Side-chain swaps in a minibinder against an actinomycete dehydrogenase

The binder covers a surface of an actinomycete dehydrogenase made up of an exposed strand edge, the helix beside it and the surrounding loops. The binder, an 81-residue miniprotein, pairs its fourth strand with that edge and reaches side chains across to the helix. Every structure and effect on binding described here comes from a computer model's assessment of the interface, not from measurement.

The target sequence is: MTDGVNVPTDALRPLDAYVSGHATGDPAHFRDAFLPSAHIEGIRDGAFVSWPLDDYCALFTGSPAPDEQDRVRRLDSVEVHGTVATATMTLIHGPDTFTDVFLLVLVDGAWKIANKVYHRHAQAAV

The starting binder is: RKYLATEYYKNGDEILELVASVIEHPLNGKTYYVYILNIYNFKTGKHLVFYFSSKKKFKKQLKKIRNNKDWKGISRKILEE

The predicted pose of the binder on its target:
Amino acid sequence: MTDGVNVPTDALRPLDAYVSGHATGDPAHFRDAFLPSAHIEGIRDGAFVSWPLDDYCALFTGSPAPDEQDRVRRLDSVEVHGTVATATMTLIHGPDTFTDVFLLVLVDGAWKIANKVYHRHAQAAV
Amino acid sequence: RKYLATEYYKNGDEILELVASVIEHPLNGKTYYVYILNIYNFKTGKHLVFYFSSKKKFKKQLKKIRNNKDWKGISRKILEE
Repeated sequence: MTDGVNVPTDALRPLDAYVSGHATGDPAHFRDAFLPSAHIEGIRDGAFVSWPLDDYCALFTGSPAPDEQDRVRRLDSVEVHGTVATATMTLIHGPDTFTDVFLLVLVDGAWKIANKVYHRHAQAAV
Repeated sequence: RKYLATEYYKNGDEILELVASVIEHPLNGKTYYVYILNIYNFKTGKHLVFYFSSKKKFKKQLKKIRNNKDWKGISRKILEE
């Protein structure tokens, strides 16, 4: 029987793992968070970029960014619809602010990220 | 990921979850801390979650949240089962 307190949804688990990947620089966390078929997609220098998970993971070498202690990440929304969900996250990484948008799916009892798209907000440096 | 502490507070329809977690790198044994503030409204389904590597920033955000609302503690034993 439930304890009468509604805890965070299990759909948050891959998002927590995604954050752990950034916090540590260890791509094993991204492999825990994403489906193997996942892509990470956005506009870079005016062109559409689509990275398979393996290419995305290759960007990380096992160490946090030098400014990790200053970085803040925020889940802005998550909406669950049966076996799928959407989520939006804001990541403040030094001078850059990103909006990440996620599609999530429940596969074999575990929530996974099926796709992430992102937007890099231009931030004025002081 | 291991959870060092998890605490729950309630204010009306909102649940505040505080998490201190540690991540140990499997090859070199280095540890990394992630502090989490999860605010969940069980009436609307709204989640707002903050992630910090800095304990100081986590405590600062927590104080802002507590100063705004009358939060009451909830039993951790029930929530951790």

Each step makes one or more swaps in the binder and compares the result with the baseline, the best design so far.

Predicted affinity after Ile23Leu/Leu48Asp is greatly reduced. In the baseline, Ile23 on the binder's second strand rests against target Ser20 and Thr24, while Leu48 on the fourth lies against target Arg74. The variant cannot be placed reliably on the target. One swap moves a branch point and the other replaces a hydrocarbon with a charge, but their effects cannot be separated.

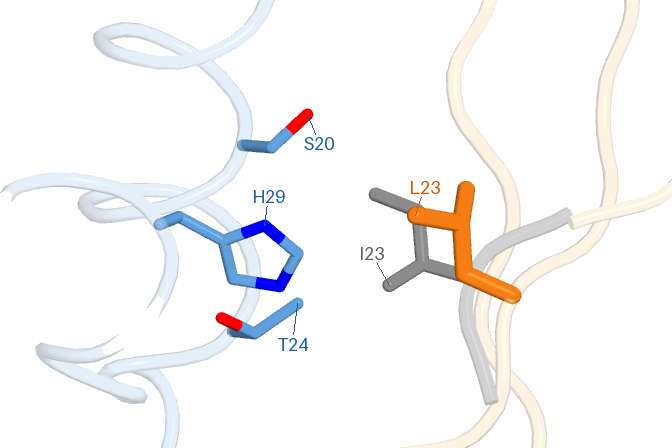
Ile23Leu laid onto the baseline pose near target Ser20, Thr24 and His29, with the old side chain gray, the new one orange and target residues blue. Here and below, any dashes link polar atoms that lie close in one sampled model; the text follows the consensus of the predictions, so the two can differ.

Following Tyr51Phe, computed affinity decreases sharply. Tyr51, on the binder's fourth strand, pairs its backbone with target Arg73, touches Asp16, Val19 and Arg73, and hydrogen-bonds to Asp16. Phenylalanine lacks only the hydroxyl, yet the variant has no dependable pose, which suggests that the bond to Asp16 helps anchor the binder.

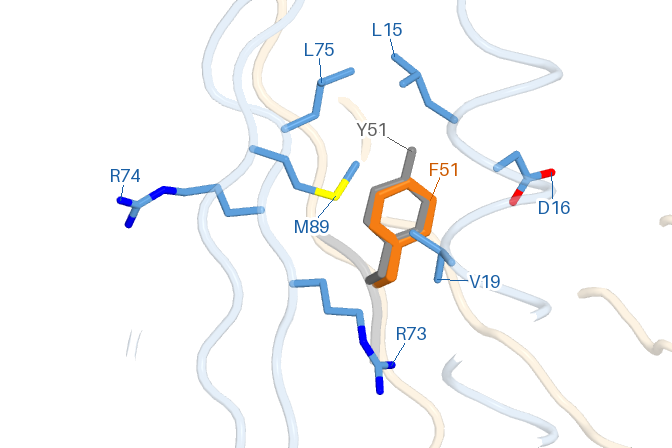
Tyr51Phe among target residues including Asp16, Val19 and Arg73.

Val49Phe is predicted to be strongly affinity-lowering. Binder Val49 lies in the same strand, against target Leu75, and the two are hydrogen-bonded backbone to backbone. With phenylalanine, the binder's position becomes uncertain. An aromatic ring is probably too bulky where the strands approach so closely.

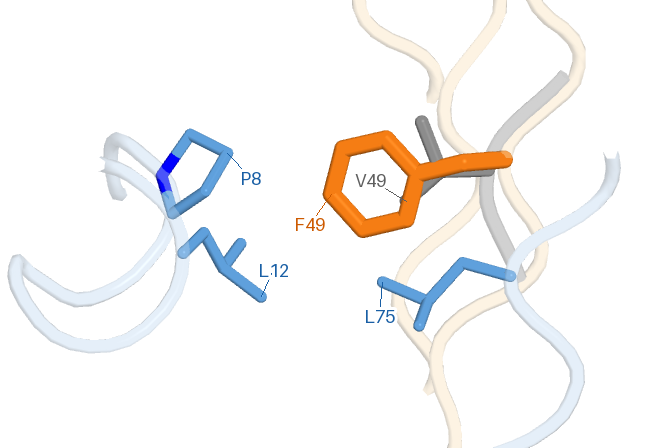
Val49Phe beside target Pro8, Leu12 and Leu75.

The binder with Arg1Lys should, by prediction, bind far less avidly than the baseline. Arg1, in the binder's opening loop, touches target Asp16 and hydrogen-bonds to its backbone and to Ser20. Lysine keeps the charge but yields no convincing complex. Arginine's broad guanidinium group may engage the helix in ways that a single amino group cannot.

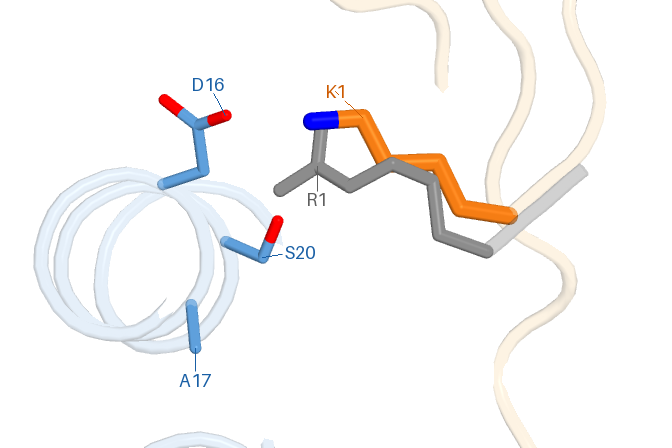
Arg1Lys near target Asp16, Ala17 and Ser20.

Tyr32Phe/Tyr51His is expected to weaken the complex greatly. Tyr32, on the binder's third strand, loses the hydroxyl from a side chain that meets target Thr24 and Pro64. Histidine at 51 can form hydrogen bonds but may be too short to reach target Asp16. No reliable pose emerges, and either swap could be responsible.

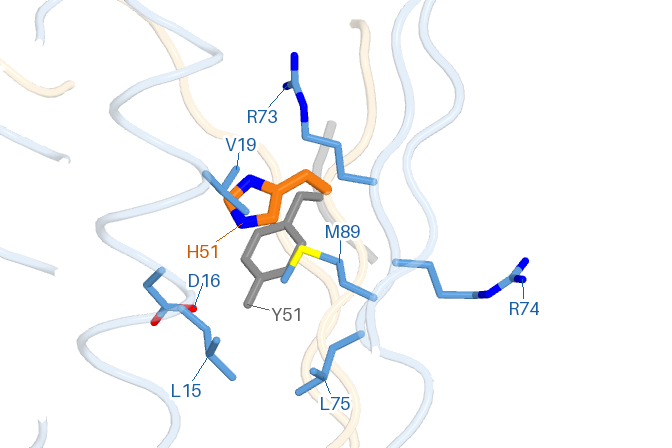
Tyr51His laid onto the baseline pose near target Asp16, Val19 and Arg73.

Modelling Leu48Lys suggests much poorer binding. Leucine offers a neutral surface to target Arg74, whereas lysine would set one positive charge beside another. Repulsion or lost nonpolar contact is a plausible cause, though the variant's pose is too uncertain to show either.

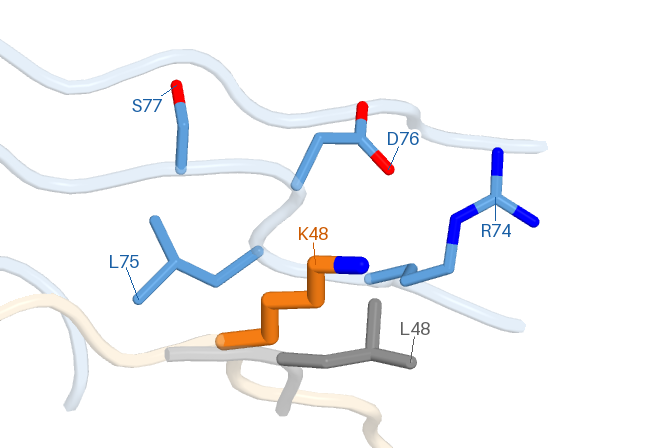
Leu48Lys laid onto the baseline pose beside target Arg74, Leu75, Asp76 and Ser77.

Predicted affinity after Tyr51Gly is greatly reduced, again without a trustworthy pose. Glycine removes both the ring that meets target Val19 and Arg73 and the bond to Asp16. Its flexibility may also loosen the strand. The starting design remains the baseline.

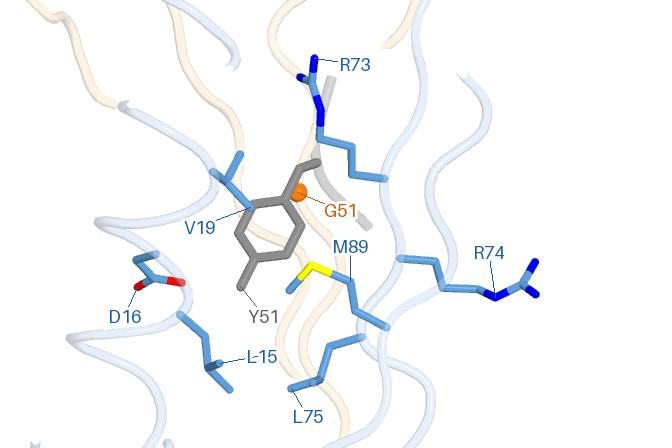
Tyr51Gly laid onto the baseline pose near target Asp16, Val19 and Arg73.

Following Lys57Leu, computed affinity increases. Position 57, in the binder's helix, touches target Asp70 both before and after, and binder Tyr51 gains a contact with target Met89. Lysine might seem the natural partner for aspartate, but the baseline shows no salt bridge between them. A compact nonpolar side chain may simply fit better. This variant becomes the baseline.

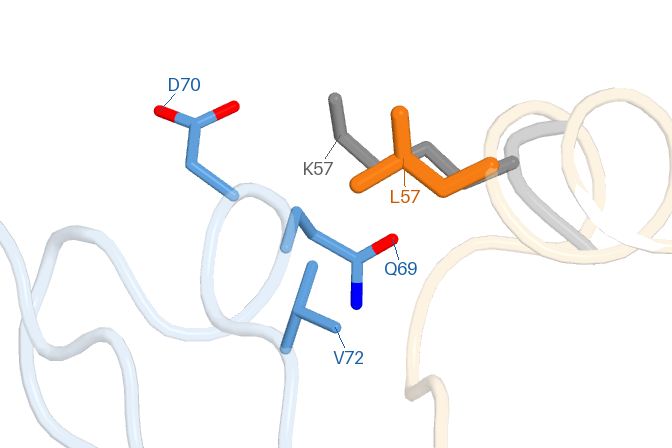
Lys57Leu beside target Gln69, Asp70 and Val72.

Val49Ile is predicted to be roughly affinity-preserving. Isoleucine keeps the contact and backbone pairing with target Leu75 and also reaches Leu12. Meanwhile, binder Ile15 leaves target Val5, and binder Tyr51 sits less snugly against target Asp16. The gain and losses may cancel: the site seems to accept an extra carbon, though not a ring. Valine stays.

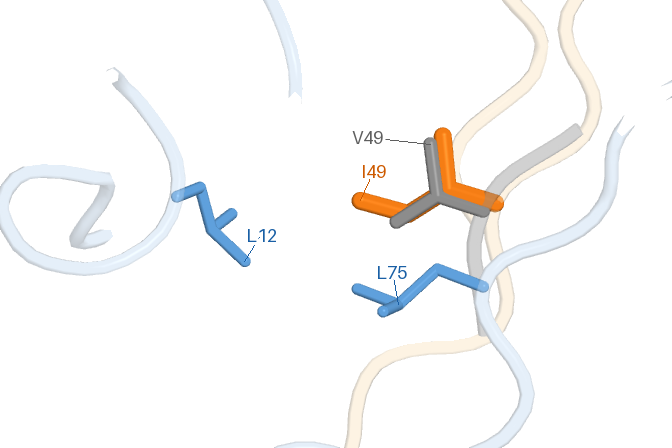
Val49Ile beside target Leu12 and Leu75.

The binder with Glu17Arg/Val19Ile is predicted to bind more avidly than the baseline. Both swaps lie in the second strand. Glu17 only grazes target Val7 and Thr9, Arg17 grazes just Val7, and binder position 19 has no lasting target contact with either side chain.

The larger changes occur elsewhere. Binder Arg1 trades its hydrogen bonds for a salt bridge with target Asp16, binder His25 now touches and hydrogen-bonds to target Ser20, and binder Tyr8 leaves target Val7. The benefit may therefore be indirect, and it cannot be assigned to one swap. Both are carried into the new baseline.

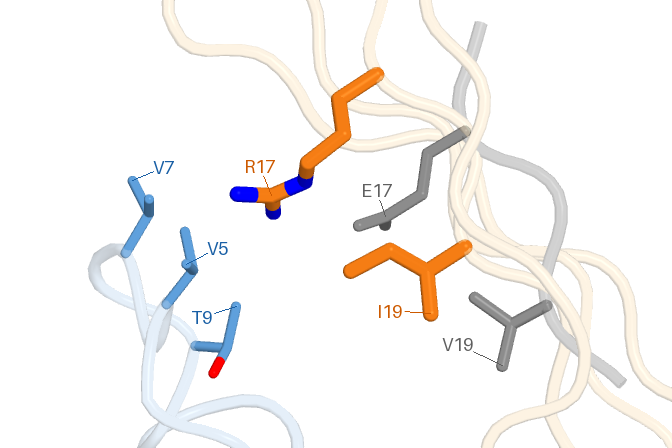
Glu17Arg/Val19Ile near target Val5, Val7 and Thr9, with the old binder laid onto the new pose.

Tyr51Phe, made on this baseline, is expected to weaken the complex. The ring keeps its contacts and the backbone still pairs with target Arg73, but the hydrogen bond to target Asp16 disappears. So do the salt bridge from binder Arg1 and the bond from binder His25 to target Ser20. New contacts from binder Ile23 to target Ser20 and Thr24, and from His25 to target Asp26, apparently do not compensate. The hydroxyl seems to support a wider polar network, and tyrosine is retained.

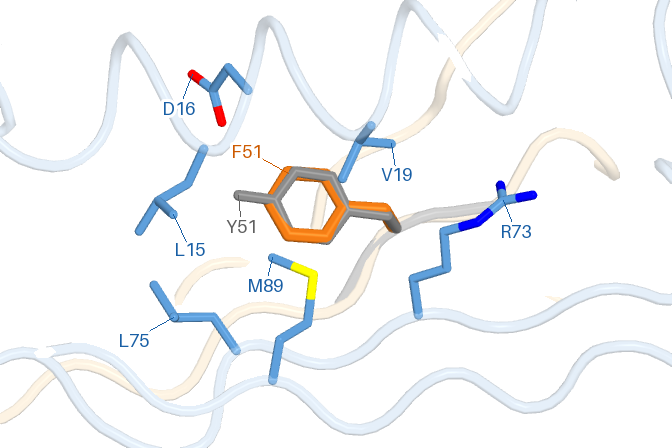
Tyr51Phe among target residues including Asp16, Val19, Arg73 and Leu75.

Modelling Tyr3Phe suggests essentially unchanged binding. Neither ring, on the binder's first strand, makes a persistent target contact, so this hydroxyl probably has little to contribute. The baseline stands.

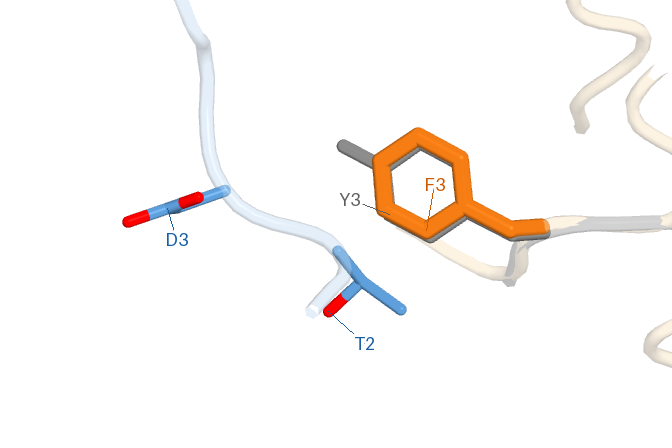
Tyr3Phe near target Thr2 and Asp3.

Predicted affinity after Ile15Pro is about the same. In the current baseline, this second-strand position has no stable contact with the target, and proline adds none. Proline often disrupts strands, so the result says little about whether the binder would fold as well. Isoleucine is kept.

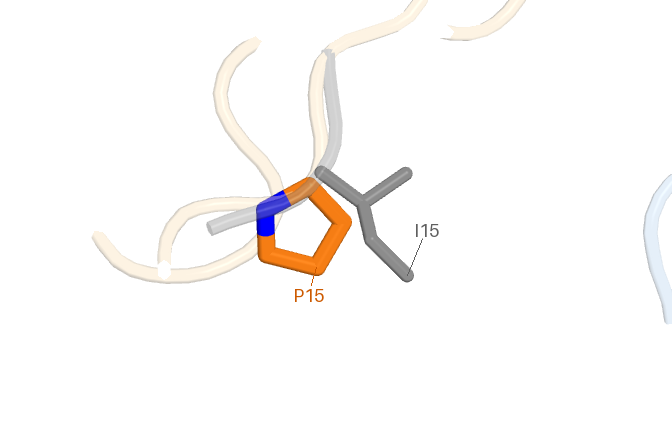
Ile15Pro, with no target residue close enough to be drawn.

Following Ser53Thr, computed affinity decreases. Ser53, in the loop after the binder's fourth strand, hydrogen-bonds to target Glu68 and, through its backbone, to Gln69. Threonine keeps the bond to Glu68, adds one to that residue's backbone and touches target Ala23, while binder Tyr40 meets target Pro8. The bond to Gln69 is lost, however. The extra methyl may shift the loop unfavorably despite the added contacts, and serine stays.

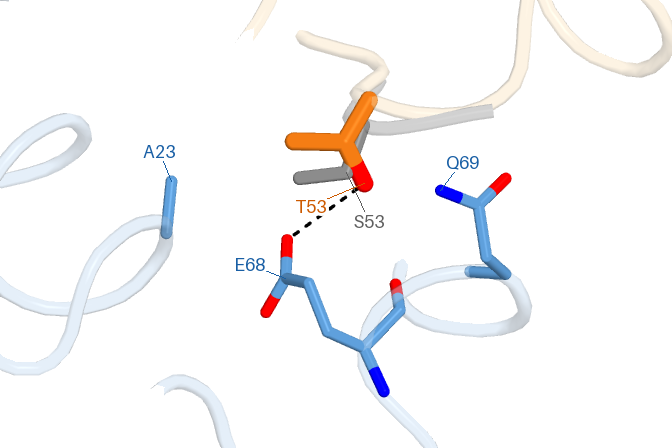
Ser53Thr beside target Ala23, Glu68 and Gln69.

Leu57Met is predicted to be affinity-lowering. Methionine still touches target Asp70 and extends to Val72, but binder Ser53 again loses its backbone bond to target Gln69. A longer, more flexible side chain may disturb the nearby loop. Leucine remains.

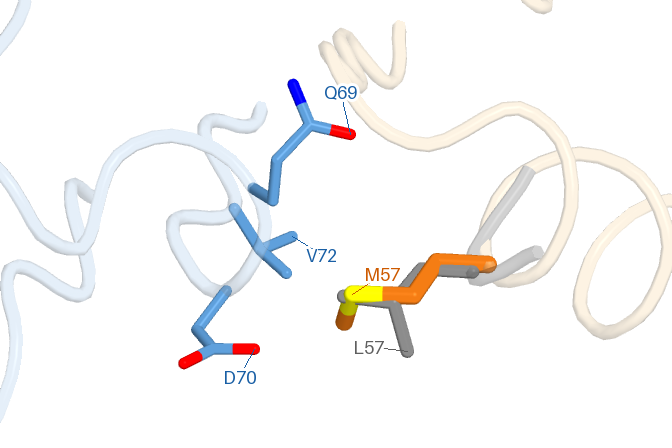
Leu57Met beside target Gln69, Asp70 and Val72.

The binder with Asn38Asp/Leu57Ile is expected to bind far less avidly than the baseline. On the third strand, Asn38 only brushes target Leu12, and aspartate brushes both Val7 and Leu12. Isoleucine at 57 no longer stays against target Asp70. Binder His25 loses its hold on target Ser20 and Thr24, although binder Ile15 gains target Val5 and Val7, and binder Ile23 gains Thr24. A charge near nonpolar residues, a branch close to the helix backbone, or both could be the cause. Neither swap is kept.

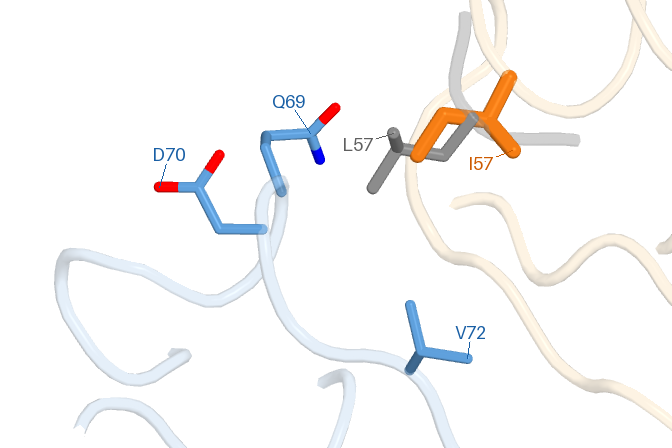
Leu57Ile near target Gln69, Asp70 and Val72.

The best design overall carries Glu17Arg/Val19Ile/Lys57Leu. Its interface is modelled with confidence, and it is predicted to bind far better than the starting binder.

Its sequence is: RKYLATEYYKNGDEILRLIASVIEHPLNGKTYYVYILNIYNFKTGKHLVFYFSSKKLFKKQLKKIRNNKDWKGISRKILEE

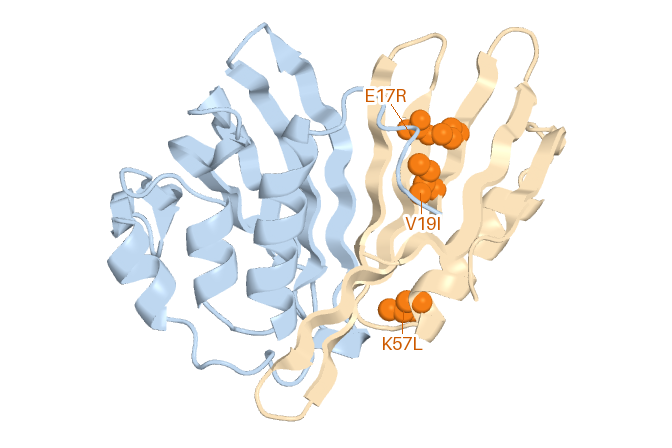
The whole final complex, with the target pale blue, the binder pale orange and the side chains that differ from the start shown as orange spheres.

The predictions favor a binder whose fourth strand pairs with target Arg73 and Leu75. Along it, they favor valine or isoleucine at binder position 49, leucine at 48 against target Arg74, and tyrosine at 51, with its ring on target Val19 and its hydroxyl at Asp16. Binder His47, Phe50 and Phe52 extend this contact, though they are untested.

On the target helix, the favored arrangement has binder Arg1 paired with Asp16, His25 bonded to Ser20, and Tyr32 against Thr24. Near target Glu68 to Asp70, the predictions prefer a small serine at binder position 53 and leucine at 57. Arg17 and Ile19 are favored as a pair, while positions 3 and 15 tolerate the swaps tried. The changes to avoid, on these predictions, are removing the Tyr51 hydroxyl, a bulky ring at 49, lysine at 1 or 48, threonine at 53, and a long, flexible side chain at 57.